# Side-chain variants of a minibinder against a bacterial lipocalin-like domain-containing protein

The binder covers a largely hydrophobic surface of its target, a bacterial lipocalin-like domain-containing protein. A target helix runs through this site, with aromatic strand residues alongside it and a loop of mostly aliphatic residues after it. All structures and outcomes here are computed, so each verdict reflects how a predicted interface is rated and none comes from an experiment.

Target sequence: MARVNILNEVSNGTSGEWKLCFQWCEYVYDDGSTENGYRFIWRKPDNTLQAARGQARIPSFEDMQELILLATRDGWLITVEKKLL

Starting binder sequence: MSEEEIERIRRIVRRAIRRIMDRQHEIVKRLLKLFYDIEPPSAEQLASFVDKHLKILKEMLKENYGGYLSEEEFDRFIEELRERLMEEVRKLF

Predicted starting complex, target first:
């Protein structure tokens, strides 16, 4: 079991509703080692995470695509180098 | 600015874009596998995702580097990456 630090997040839906989220996370294990990864996860209407074993249930491919494309536009999937000169 | 300096800058930009392409290949490869592991989509759905992602990537490259390279050069980079990503799609099936 790992502690999970959420580094970036996008979601569909609005405040006060269930929201599907796509996140970039840091997993911190009991031995102090870490690894990063992407995941989908639900947030409850009170904005707390829905506990789940394994991957969250996703209604459609289109929901996954929408969220990943939002992350792309939000800039945490594409890094442009600014130090060219 | 001398012609020599302009060409030096163009070389630097091309190298930067190639590094971005390699990173994008790795990132999108992970995302394609994530799609497949959660709910296996069709190859057509994955290809559609790849094309939409690459459209955004091209827009960002042009926004940041558009003064240094031609539209045709950006298209060439994007098409090269698309070919690599479509190979990754085929590996899943």
């Amino acid at each position: 079991m790992a502690r999970v630090n959420i580094l970036n997040e996008v979601s569909n839906g609005t405040s006060g509703e269930w929201k599907l989220c796509f996140q970039w996370c840091e997993y911190v294990y009991d031995d102090g080692s870490t690894e990063n990864g992407y995941r989908f996860i639900w947030r409850k209407p009170d904005n707390t995470l829905q506990a789940a074993r394994g991957q969250a249930r996703i209604p459609s491919f289109e929901d996954m695509q929408e969220l990943i494309l939002l992350a792309t536009r939000d800039g945490w999937l594409i890094t442009v180098e600014k130090k060219l000169l | 600015m001398s012609e020599e300096e302009i060409e030096r800058i163009r070389r630097i930009v091309r190298r930067a874009i190639r590094r971005i392409m390699d990173r994008q290949h790795e990132i999108v490869k992970r995302l394609l596998k994530l799609f497949y592991d959660i709910e296996p989509p069709s190859a057509e759905q994955l290809a559609s995702f790849v094309d939409k992602h690459l459209k955004i990537l091209k827009e960002m490259l042009k926004e940041n580097y558009g003064g240094y390279l031609s539209e045709e050069e950006f298209d060439r980079f994007i098409e090269e990456l698309r070919e690599r990503l479509m190979e990754e799609v085929r590996k899943l099936f």

The 93-residue binder meets the site through its first two helices and the loop joining them. Mutations always refer to the binder. Each trial is made from, and compared with, the working design, meaning the best variant up to that point.

## The helical face and the patch around target F61

Trial 1, N64A, leaves predicted affinity about the same. In helix 2, binder N64 rests against target V80, which the shorter alanine hardly reaches. That contact appears to contribute little, and the starting sequence remains the working design.

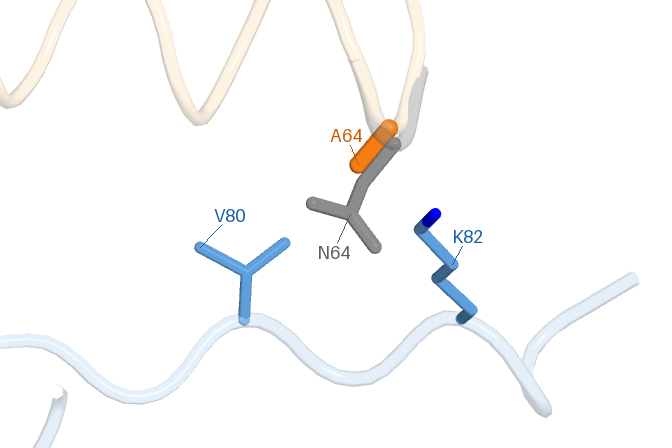
N64A is shown near target V80 and K82, with the old side chain gray, the new one orange and target residues blue. Dashes in these pictures mark polar contacts in a single prediction; only those that persist from model to model count as bonds in the text.

With I27M in trial 2, the modelled interface again holds level. This helix 1 side chain trades target L77 for target Y38. Binder I20 gains packing against the target loop, while binder Q24 loses its contacts there. The changes may offset one another, and the mutation is not kept.

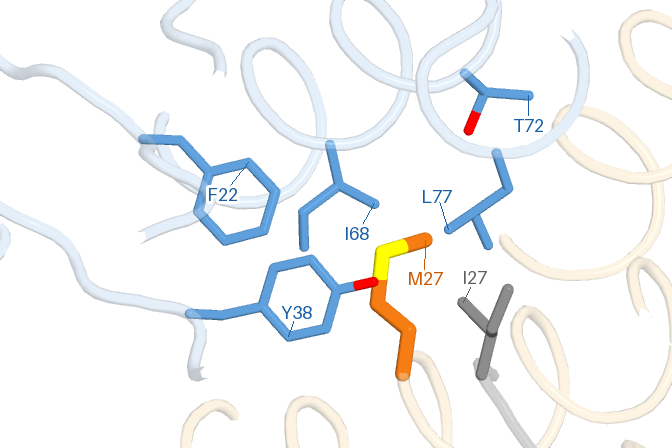
I27M is shown with target F22, Y38, I68, T72 and L77.

In trial 3, F35Y underperforms in silico. Binder F35, late in helix 1, sits among target F61, M64, Q65 and I68. Tyrosine keeps these neighbours and adds a hydrogen bond to the backbone of target Q65. Fitting a hydroxyl into this mostly nonpolar pocket plausibly costs more than the bond returns.

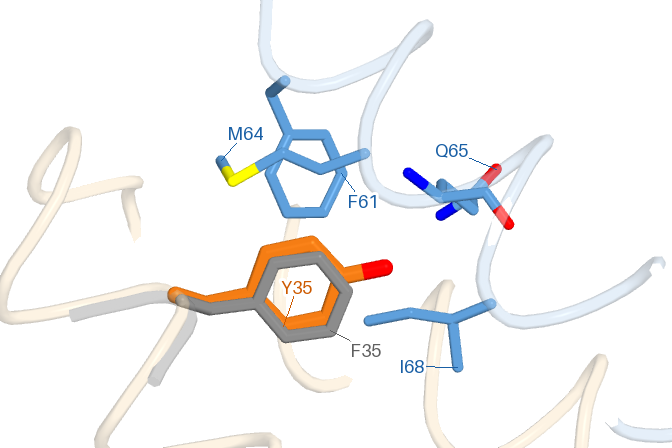
F35Y is shown among target F61, M64, Q65 and I68.

Trial 4 combines Q45L+F49H, and predicted affinity decreases sharply. In helix 2 of the working design, Q45 lies against target F61, and F49 covers target Q65, I68 and L69. The variant cannot be placed reliably on the target. A smaller, more polar ring at position 49 may suit the aliphatic surface poorly, but the two effects are not separated.

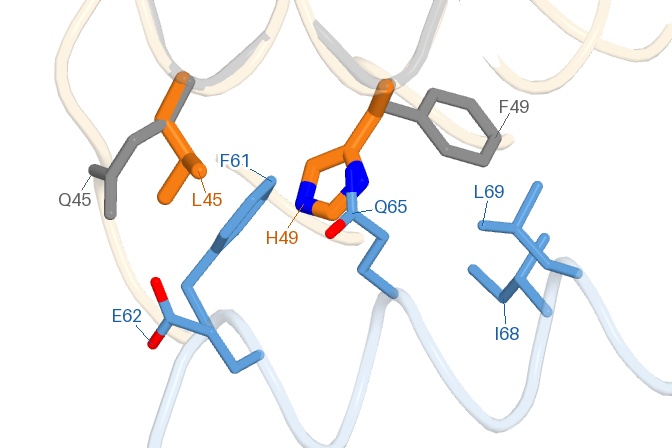
Q45L+F49H is overlaid on the earlier design's pose, beside target F61, Q65, I68 and L69.

The modelled interface deteriorates severely with F35Y+I56R in trial 5. Binder I56, in helix 2, normally contacts target T72 and R73, but the variant has no dependable binding geometry. Because F35Y alone costs less, I56R probably adds to the damage, perhaps by bringing a positive charge close to target R73.

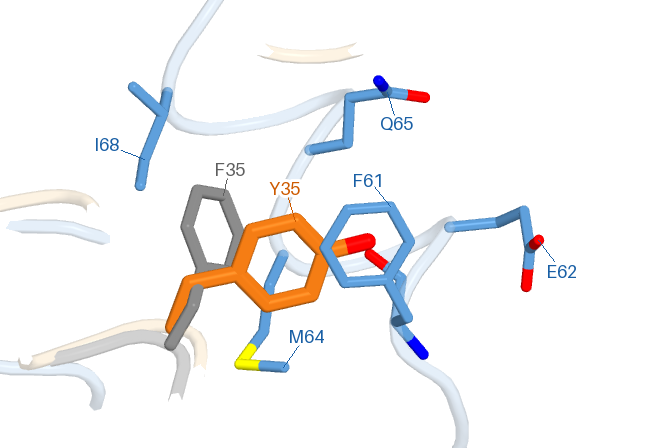
F35Y is overlaid on the earlier design's pose, near target F61, M64, Q65 and I68.

Trial 6 introduces I27W, and predicted affinity decreases. The original isoleucine touches target L77, whereas the tryptophan variant's placement is too uncertain to assign contacts. Since flexible methionine is tolerated here, the rigid indole may be too bulky for the space.

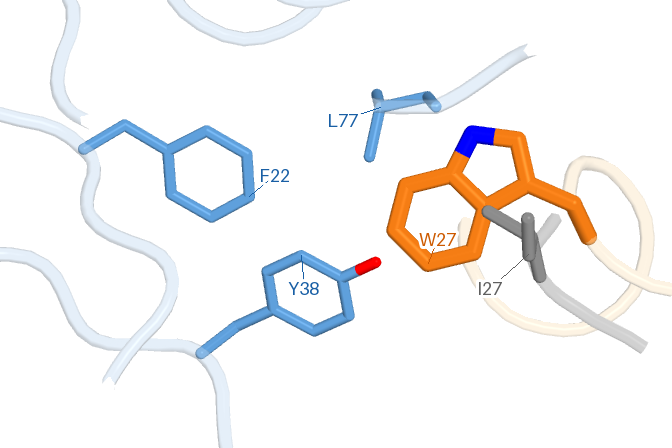
I27W is shown with target F22, Y38 and L77.

## The margins of the site and the target strands

I12L, in trial 7, performs on a par with the working design in silico. Early in helix 1, isoleucine leans on target L84, which leucine only grazes, and binder R30 gains contact with target Y38. The exact shape at this peripheral position seems unimportant, and I12 stays.

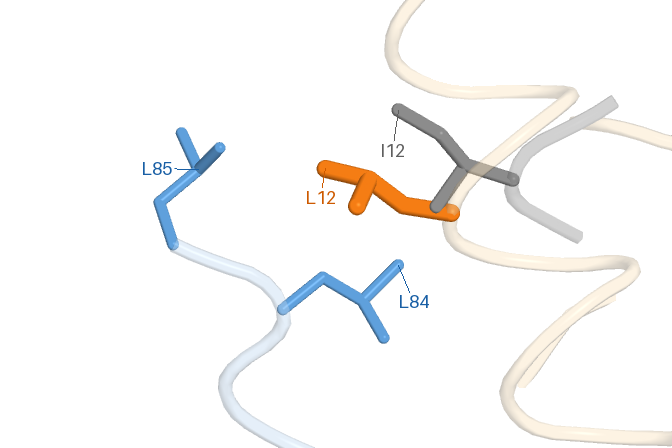
I12L is shown beside target L84 and L85.

Trial 8 pairs R19H+Q45F, and the modelled interface deteriorates. The mutations replace a helix 1 arginine that forms a salt bridge with target E81 and a glutamine lying against target F61. Mostly neutral histidine would be a poor partner for glutamate, but without a trustworthy pose or separate variants, the cause remains open.

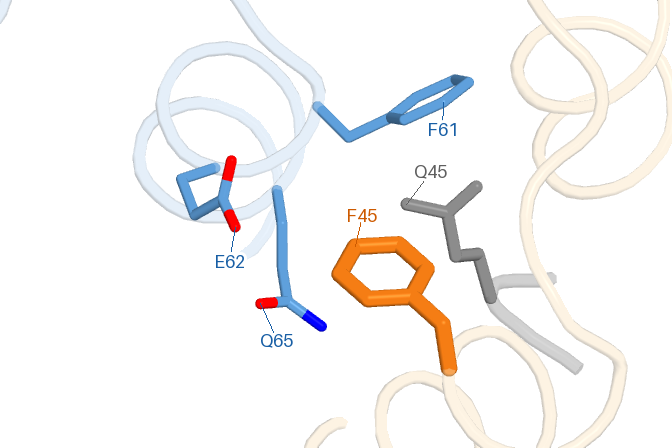
Q45F is shown with target F61, E62 and Q65.

Predicted affinity is essentially unchanged by Q45M in trial 9. Methionine lies against target F61 as glutamine does, and binder I56 picks up target L69. A more hydrophobic side chain brings no evident advantage here, so the working design keeps Q45.

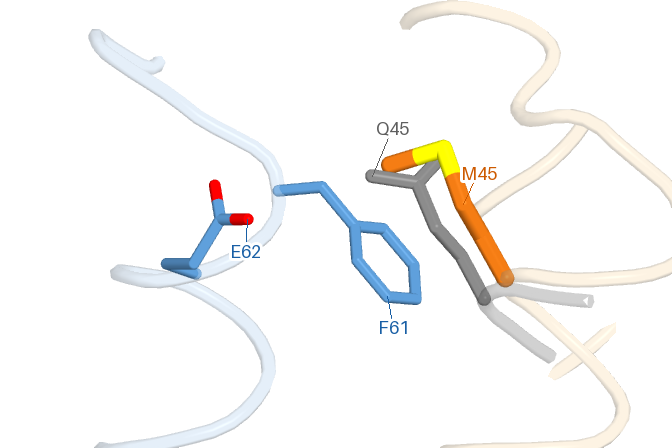
Q45M is shown next to target F61 and E62.

In trial 10, R30Q improves the modelled interface. The helix 1 arginine hydrogen-bonds to the backbone of target N36, while glutamine instead settles against target Y38. Binder I27 and L34 also gain contact with that ring, although binder F35 and I38 shed some contacts. Closer packing around the strand tyrosine may outweigh these losses. R30Q enters the working design.

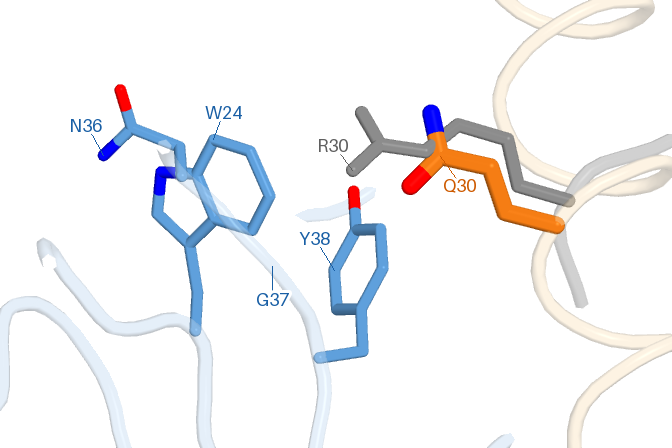
R30Q is shown with target W24, N36, G37 and Y38.

Trial 11 adds I27V+S48G, and predicted affinity increases. Valine draws back from target Y38 and L77, and position 48 in helix 2 scarcely meets target Q65 as either serine or glycine. Binder F35 and F49 gain packing on target Q65 and L69, respectively, while binder Q45 loses a hydrogen bond to target E62. The smaller residues may let the helices seat differently, though neither can be credited alone. Both are carried forward.

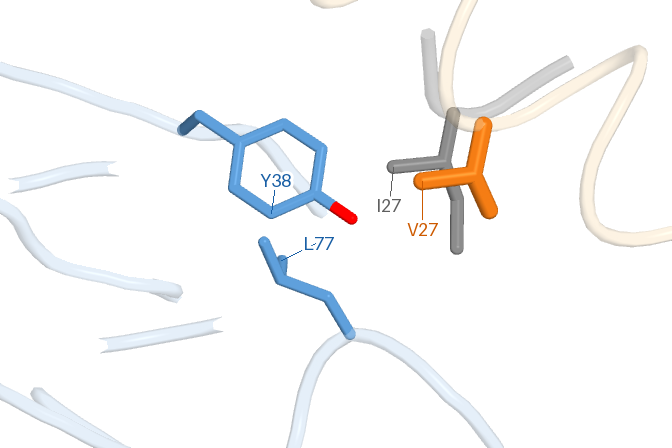
I27V is shown beside target Y38 and L77.

## The target helix and the loop that follows it

With H53N in trial 12, the modelled interface deteriorates greatly. Binder H53, in helix 2, both packs against target T72 and hydrogen-bonds to it. Asparagine makes only glancing contact with target T72 and I78, and binder Q24 loses its bond to the backbone of target L77. Despite some new contacts elsewhere, a polar group apparently cannot serve here without the reach and shape of the histidine ring.

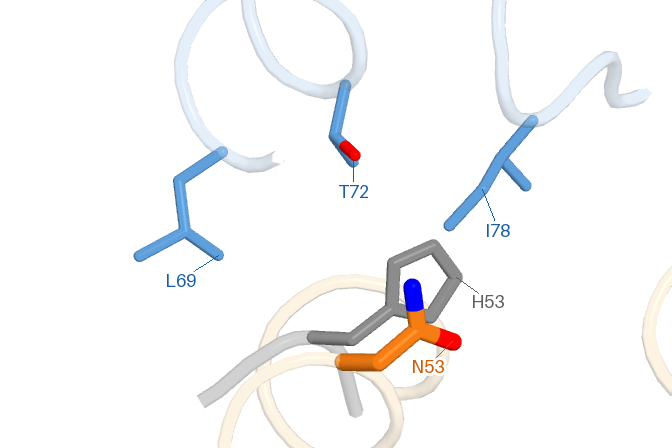
H53N is shown with target L69, T72 and I78.

Trial 13, R19I, underperforms the working design in silico. The salt bridge to target E81 disappears, and isoleucine finds no lasting partner on the target. This single mutation suggests that the length and positive charge of arginine are useful at this position.

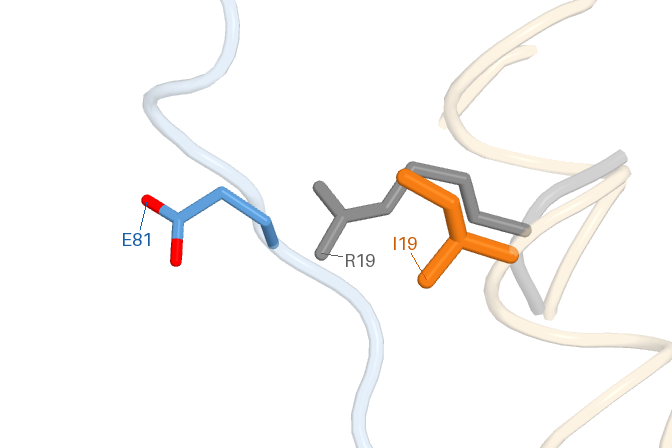
R19I is shown near target E81.

Predicted affinity decreases steeply with P41L+M60D in trial 14. Binder P41, in the connecting loop, rests on target F61, and binder M60, in helix 2, on target I78. No reliable arrangement emerges for the variant. Removing proline could loosen the loop, and aspartate would put a charge against a nonpolar side chain, so either or both may be responsible.

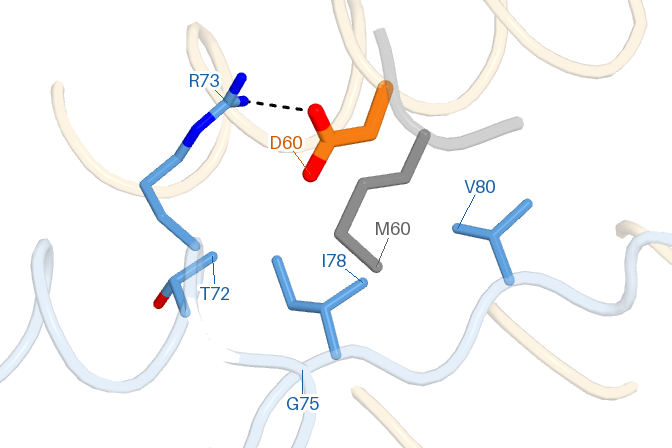
M60D is shown with target T72, R73, G75, I78 and V80.

Trial 15 makes the mutation G48Y, and the modelled interface deteriorates. Tyrosine, like glycine, hardly engages target Q65. Its binder neighbour F49, however, loses target Q65 and L69, and binder F35 also loses target Q65. Although other contacts form, the large ring seems to disturb nearby packing while contributing little itself.

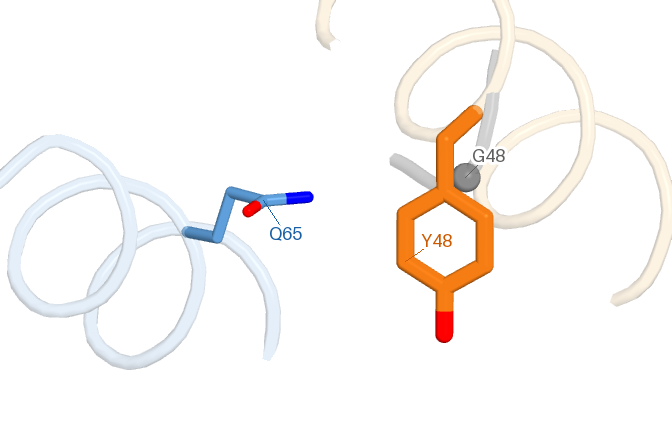
G48Y is shown beside target Q65.

The Q24L+I56H variant of trial 16 underperforms in silico. In helix 1, leucine preserves contact with target I78 but cannot make glutamine's hydrogen bond to the backbone of target L77. In helix 2, histidine touches only target T72, where isoleucine spans target L69, T72 and R73. Both losses are plausible causes, and the trial does not distinguish them.

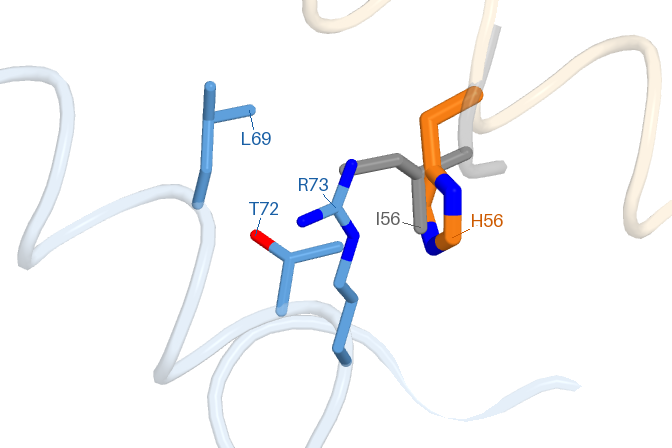
I56H is shown with target L69, T72 and R73.

## The pocket between target F40 and the target helix

Trial 17 joins R19H+L34Y, and predicted affinity decreases by a wide margin. Histidine gives up the salt bridge to target E81 and makes no stable contact in its place. Tyrosine, in helix 1, keeps leucine's contact with target F40 and reaches target M64, but binder L31 and I38 lose target Y38 and F40, respectively. Crowding may therefore compound the loss of the charge pair.

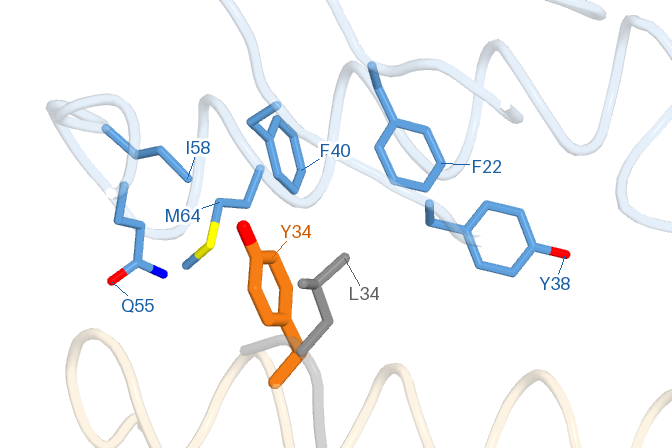
L34Y is shown among target F22, Y38, F40, I58 and M64.

In trial 18, F35M outperforms the working design in silico. Methionine retains the nonpolar partners of phenylalanine, target F61, M64 and I68, and drops polar target Q65. No new contact explains the gain. One reading, consistent with the tyrosine result, is that a flexible nonpolar chain fits this pocket more comfortably than a ring. F35M is kept.

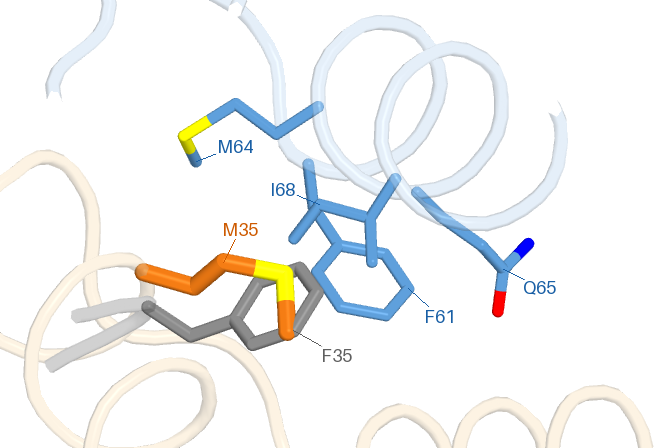
F35M is shown among target F61, M64, Q65 and I68.

With I38Y+I56W in trial 19, the modelled interface deteriorates. At the end of helix 1, tyrosine adds a hydrogen bond to the backbone of target F40 and exchanges target P59 for target Q55 and I58. Tryptophan keeps target T72 and R73 but loses target L69, and binder V27 and L34 come away from target Y38. The larger rings may gain local contacts at the expense of the surrounding fit, and neither is retained.

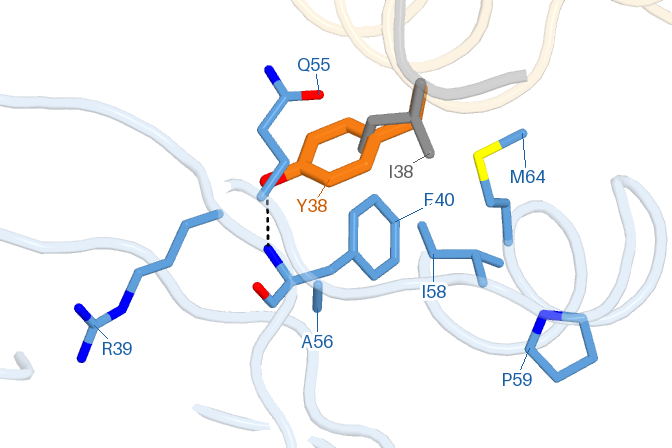
I38Y is shown with target F40, Q55, I58, P59 and M64.

## The interface as a whole

The best design is that of trial 18, which carries I27V+R30Q+F35M+S48G. It far outperforms the starting sequence in silico, and its interface is predicted with confidence.

Final binder sequence: MSEEEIERIRRIVRRAIRRIMDRQHEVVKQLLKLMYDIEPPSAEQLAGFVDKHLKILKEMLKENYGGYLSEEEFDRFIEELRERLMEEVRKLF

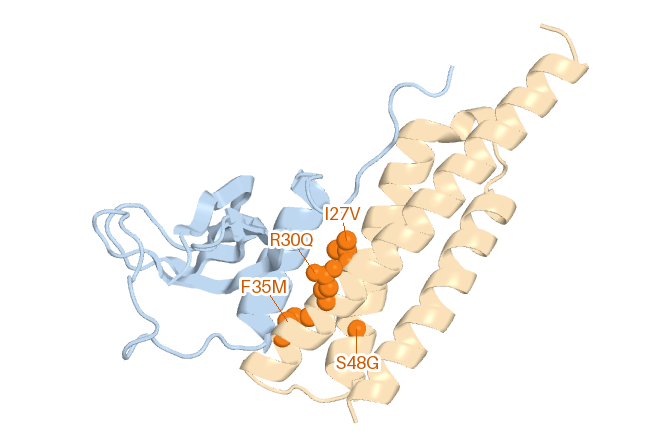
The final complex is shown with the target pale blue, the binder pale orange and the side chains that differ from the start as orange spheres.

The predictions favor a nonpolar core of moderately sized side chains. Binder L31, L34, M35 and I38 cover the target's strand aromatics and the adjacent helix, with methionine preferred over either ring tried at position 35. Near target Y38, glutamine is preferred over arginine at binder position 30. Binder P41 meets target F61, binder F49 and I56 lie along the target helix, and binder M60 covers target I78, although the support for these four comes only from paired mutations.

Around this core, the predictions favor polar side chains that reach specific partners: histidine at 53 for target T72, arginine at 19 for target E81 and, less certainly, glutamine at 24 for the backbone of target L77. Small residues at binder positions 27 and 48 are favored as a pair, while I12L, Q45M and N64A make little difference. The changes to avoid, on this computed evidence, are removing those polar contacts, adding polarity to the core, and placing large aromatic rings at binder positions 27 and 48, and possibly at 34, 38 and 56.